# Side-Chain Chemistry at a Helical Site on Nucleoside 2-Deoxyribosyltransferase

A protein surface built mostly from helices, with small and aliphatic side chains scattered among polar and charged ones, poses a problem of balance. A binder must cover the nonpolar atoms without crowding them, and must compensate any polar group that it deprives of water. The site examined here, on a bacterial nucleoside 2-deoxyribosyltransferase, was of this kind. All structures and binding effects described below were computed, and none was measured.

Target sequence: MDVSIVRPIFVSRPTWVPPQHRSGLDNFKKLLGAHGLEPRSVGVTDHPSQAPLDEVIKLMGRCYGAIILGIPQIEVQSGKLKGDEITSPFSLGTEWNHIEAALAYSLQLPVLVIHDVTVGRGIFDRGAANAFIYAVDFSSDAWALTSNISGALAAWCDRLKPE

Starting minibinder, 89 residues: QRLSSFEFILEVDGKEFVLDFKVEDNGSATASIESDKGKVEAAAFVRSSNNKVSVLARYLKNGESKLRVFDFDPERDGNKLYASVKDDQ

The starting design had no reliably modelled position on the target. In each trial, a script made one or two swaps in the best design so far.

## The strands of the binder

Trial 1 swapped A to V at position 43 and F to L at position 45, both in the binder's fourth strand, where neither old residue had an assignable contact. Against the starting design, predicted binding was weaker. The variant also lacked a dependable pose, so contacts could not explain the decline, and the swaps were dropped.

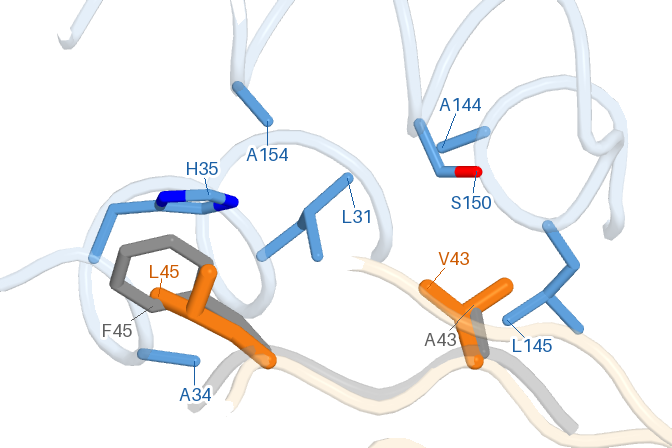
A to V at 43 and F to L at 45 near target L31, H35 and L145, with old side chains in gray, new ones in orange and target residues in blue. Dashes in these pictures mark polar contacts in a single prediction; the text follows the consensus of the predictions, so the two can differ.

Trial 2 changed the same unplaced phenylalanine alone, F to E at position 45. The swap was predicted to be detrimental to binding and was not kept. No reliable pose emerged, although exchanging an aromatic ring for a carboxylate may have removed nonpolar surface useful for association.

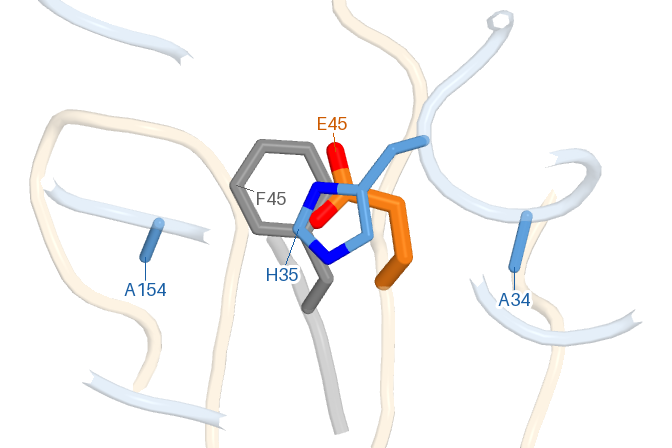
F to E at 45, with target A34, H35 and A154.

Trial 3 moved to the fifth strand, with L to D at position 56 and R to Q at position 58, neither of which had a known partner. The variant's predicted engagement with the target remained about steady. It did acquire a pose, in which binder D56 lay against target L31 and hydrogen-bonded to target H35 and S150, while binder Q58 met target L145. The cost of stripping water from the aspartate may have offset those bonds, and the starting design was retained.

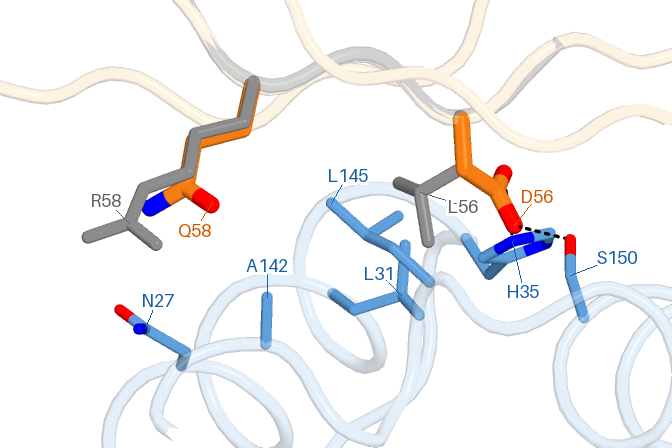
L to D at 56 and R to Q at 58 in an overlay of the two designs, with target L31, H35, L145 and S150.

Trial 4 introduced bulk at two positions without established contacts, A to L at position 43 and R to W at position 58. In essence, the pair pushed predicted binding downward, and it was discarded. The variant could not be placed with confidence, leaving the responsible swap unidentified.

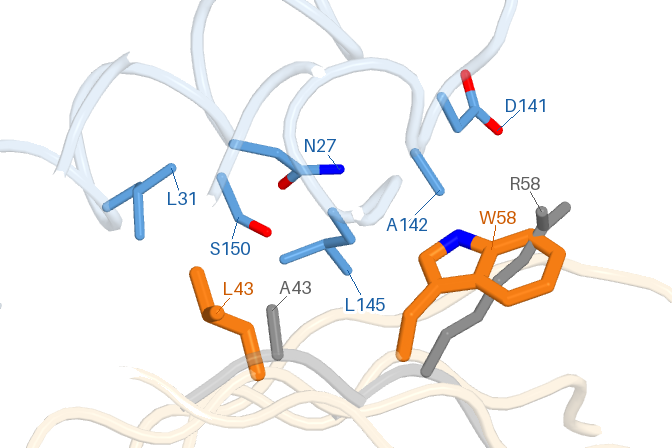
A to L at 43 and R to W at 58, with target L31, D141, L145 and S150.

Trial 5 removed a fifth-strand side chain with no defined partner, K to G at position 52. This swap left modelled binding essentially as it was. The pose remained undetermined, so little could be inferred about the lysine, which stayed in the design.

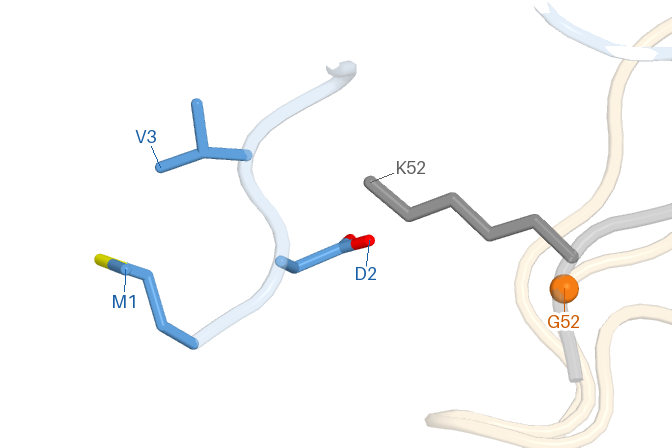
K to G at 52, with target M1, D2 and V3.

Trial 6 combined T to R at position 30, in the third strand, with L to H at position 67, in the sixth. Neither old residue had a contact that could be trusted. Compared with the starting design, binding was predicted to be weaker. There was again no settled pose to suggest a cause, and both swaps were abandoned.

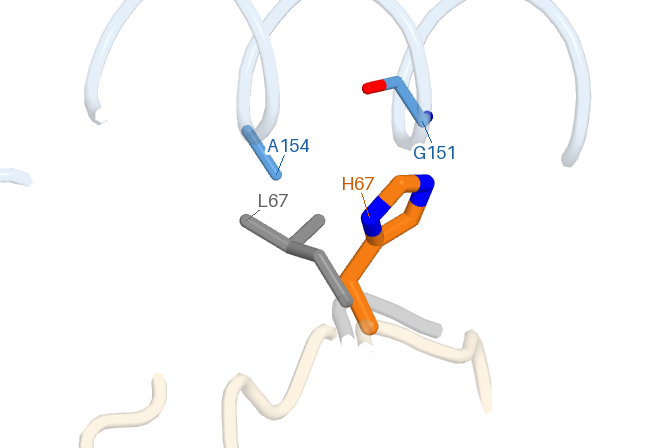
L to H at 67 in an overlay of the two designs, with target G151 and A154.

## The binder loop and the central strands

Trial 7 swapped N to H at position 26, in a binder loop where the asparagine had no assignable partner. The swap was predicted to be highly beneficial for binding, and the variant became the best design so far. The binder now took a defined position, with its H26 resting on target A154, A155 and D158 and hydrogen-bonding to D158. Histidine probably suited this helix because its flat ring could cover the alanine methyl groups while a ring nitrogen donated a hydrogen bond to the carboxylate. As the only change, it could be credited with the gain.

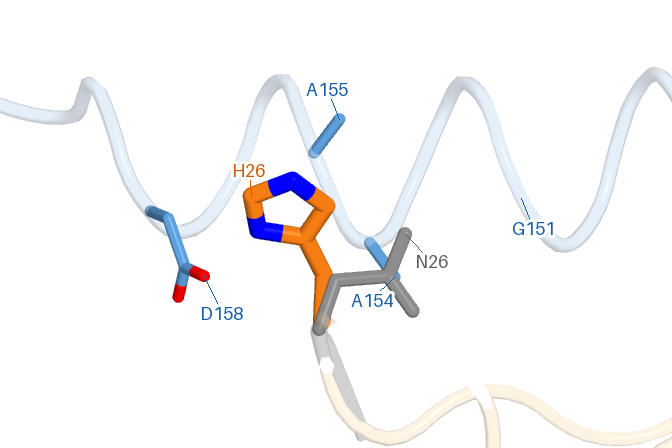
N to H at 26, with target A154, A155 and D158.

Trial 8 made two swaps in the fifth strand, S to K at position 54 and L to P at position 56. The serine had touched target A34, and the leucine target K30 and L31. The variant's predicted engagement intensified, and both swaps were carried forward. Binder K54 still met A34, whereas P56 lay against target L31 and L145. Elsewhere, binder L67 gained contact with target K30 and binder V69 with target A34, while binder A43 drew away from target L145. The compact proline ring may have let the sheet settle differently over the two leucines, but its contribution could not be separated from the lysine's.

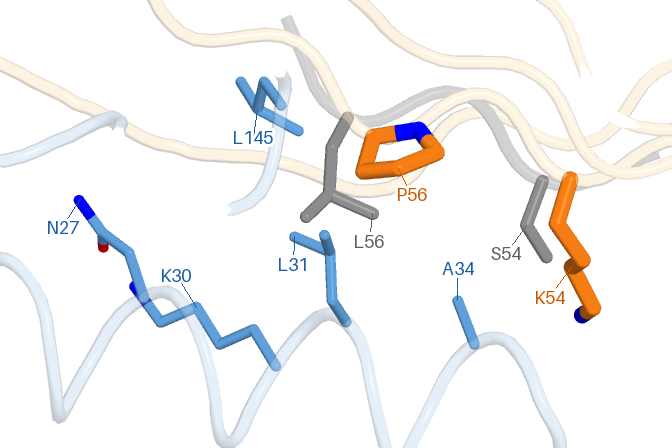
S to K at 54 and L to P at 56, with target K30, L31, A34 and L145.

Trial 9 swapped F to I at position 45 and R to K at position 58. The phenylalanine had covered target L31, H35 and S150, and the arginine had formed a salt bridge with target D141 and touched A142. On balance, the pair moved predicted binding in neither direction and was not adopted. Binder I45 lay on target A34 and H35. Binder K58 preserved the salt bridge but not the A142 contact, and binder S65 lost its hydrogen bond to D141. Either both swaps were nearly neutral, or a gain from one masked a loss from the other.

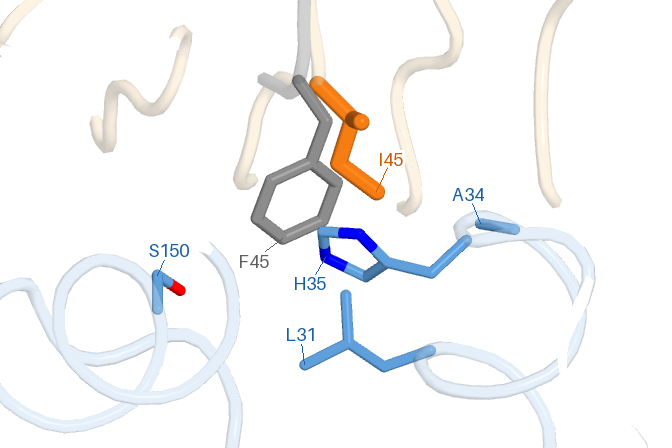
F to I at 45, with target L31, A34, H35 and S150.

Trial 10 paired H to V at position 26 with A to W at position 43. The histidine had engaged target A154, A155 and D158, whereas the alanine only grazed target L145 and S150. These binder swaps greatly weakened modelled binding and were rejected. The defined pose disappeared. Valine could not replace the side-chain hydrogen bond to D158, and tryptophan may have been too large for the space left by alanine, so either could have been responsible.

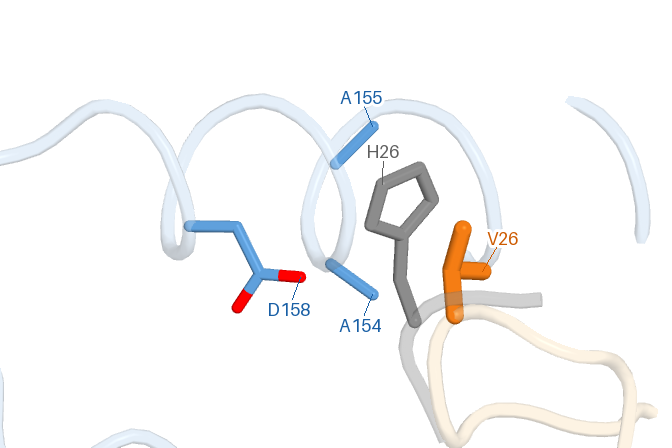
H to V at 26 in an overlay of the two designs, with target A154, A155 and D158.

## The face covering target L31, A34 and L145

Trial 11 tried F to I at position 45 again, now with L to F at position 67. Binder F45 had lain on target L31, H35 and S150. Binder L67 had touched target N27, K30 and L145, with a backbone hydrogen bond to K30. Relative to the best design so far, predicted binding was stronger, and both swaps were kept. Binder I45 again met target A34 and H35, while F67 retained the leucine's neighbours without the hydrogen bond. The broader ring may have covered L145 and the aliphatic part of K30 more fully, although neither swap was tested alone.

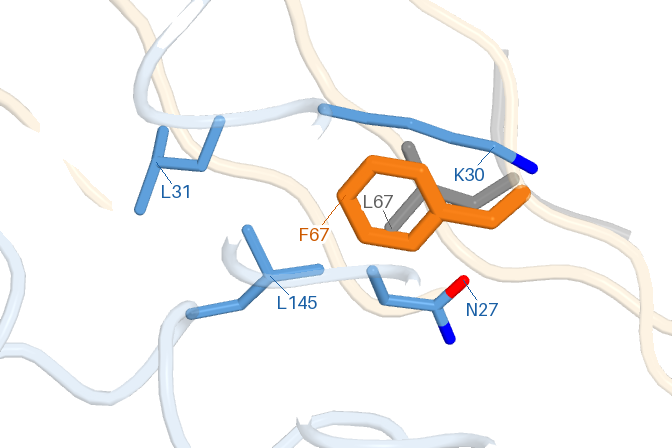
L to F at 67, with target N27, K30, L31 and L145.

Trial 12 swapped E to N at position 41, in the fourth strand, and K to I at position 54. The glutamate had only brushed target A142 and L145, and the lysine had rested on target A34. The pair was predicted to be detrimental to binding and was set aside. Yet binder N41 sat more closely on A142 and L145, and I54 still met A34. Binder T30 also reached target T146, and binder R47 hydrogen-bonded to the backbone of A34. These added contacts did not account for the decline.

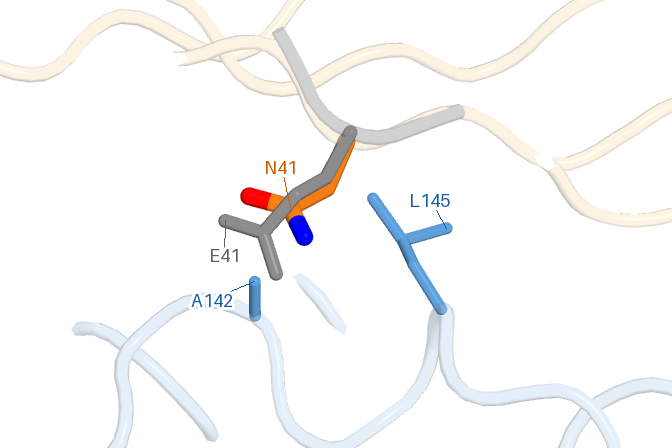
E to N at 41, with target A142 and L145.

Trial 13 combined K to I at position 54 with V to D at position 69, in the sixth strand. Both old residues had lain against target A34. Predicted engagement with the target faded, and neither swap was retained. Binder I54 kept its contact, but D69 only skimmed target K30 and A34. A carboxylate was probably a poor substitute for valine beside an alanine methyl group. However, I54 had now appeared in two declining variants and may have shared the responsibility.

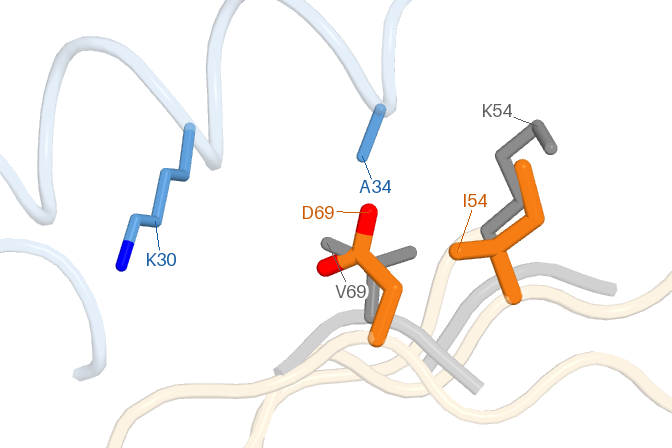
K to I at 54 and V to D at 69, with target K30 and A34.

Trial 14 swapped R to Y at position 58 and F to L at position 67. The arginine had touched target D141 and A142, forming a salt bridge with the former, and the phenylalanine had covered target N27, K30 and L145. Overall, the pair left predicted binding about level and was not carried forward. Binder Y58 kept both neighbours and hydrogen-bonded to D141, although binder S65 lost its own bond to that residue. Binder L67 met the same residues as the ring and recovered the backbone hydrogen bond to K30. The result suggested that a neutral donor could serve D141, and cautioned against crediting F67 alone for the gain in trial 11.

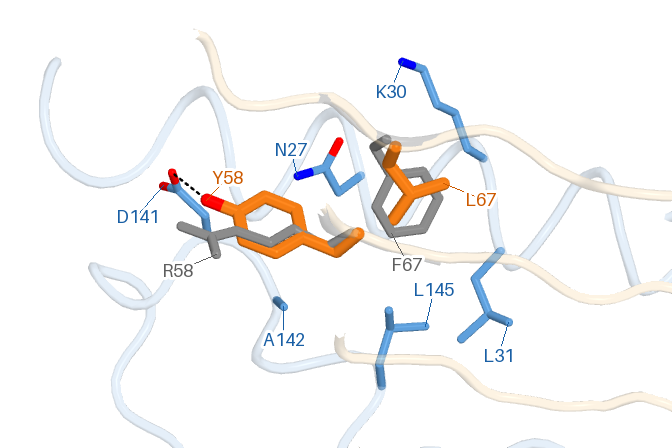
R to Y at 58 and F to L at 67, with target N27, K30, D141, A142 and L145.

Trial 15 swapped A to P at position 57, a fifth-strand residue in only glancing contact with target L145. This swap sharply weakened predicted binding and was rejected. The variant had no dependable pose. Since the alanine offered so little contact, the likelier cause lay in the backbone: proline lacks an amide hydrogen and restricts strand geometry. It had been accepted at position 56, but adjacent strand residues point their backbone groups in opposite directions, and a second consecutive proline may have distorted the sheet.

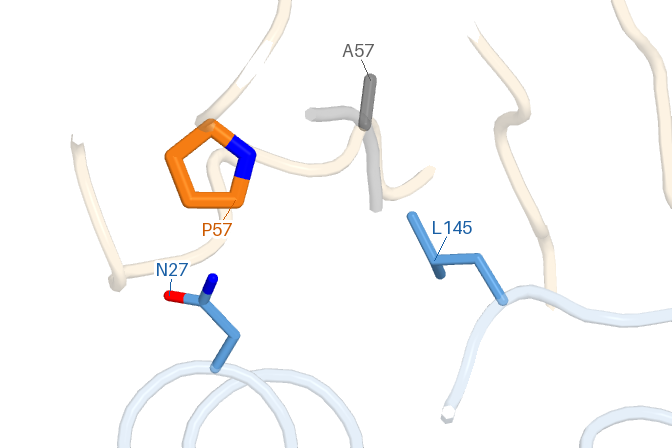
A to P at 57 in an overlay of the two designs, with target N27 and L145.

## The interface as a whole

The best design overall came from trial 11 and differed from the start by H26, I45, K54, P56 and F67. Its predicted binding was far better than that of the starting design, and its interface was modelled with confidence.

Final minibinder: QRLSSFEFILEVDGKEFVLDFKVEDHGSATASIESDKGKVEAAAIVRSSNNKVKVPARYLKNGESKFRVFDFDPERDGNKLYASVKDDQ

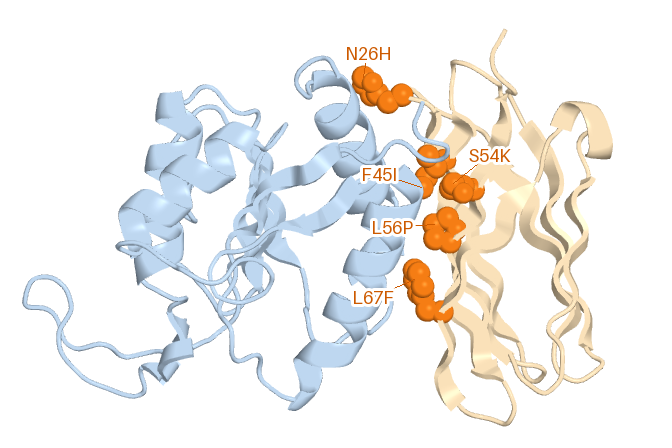
The whole final complex, with the target in pale blue, the binder in pale orange and side chains that differ from the start as orange spheres.

The predictions most clearly favored histidine at binder position 26, where one ring could cover target A154 and A155 and hydrogen-bond to D158. Across the sheet, they favored nonpolar surface: binder I45 against target A34 and H35, compact P56 over target L31 and L145, F67 or possibly leucine over target N27, K30 and L145, and V69 beside target A34. Binder K54 also rested on A34, and binder T30 on target S147. Target D141 appeared best served by a positive or hydrogen-bonding side chain at binder position 58, with arginine, unlike lysine or tyrosine, leaving the bond from binder S65 intact.

The predictions argued against proline at binder position 57 and, in the starting design, glutamate at 45. With less certainty, because the swaps came in pairs, they also disfavored residues larger than alanine at 43, valine at 26, isoleucine at 54 and aspartate at 69.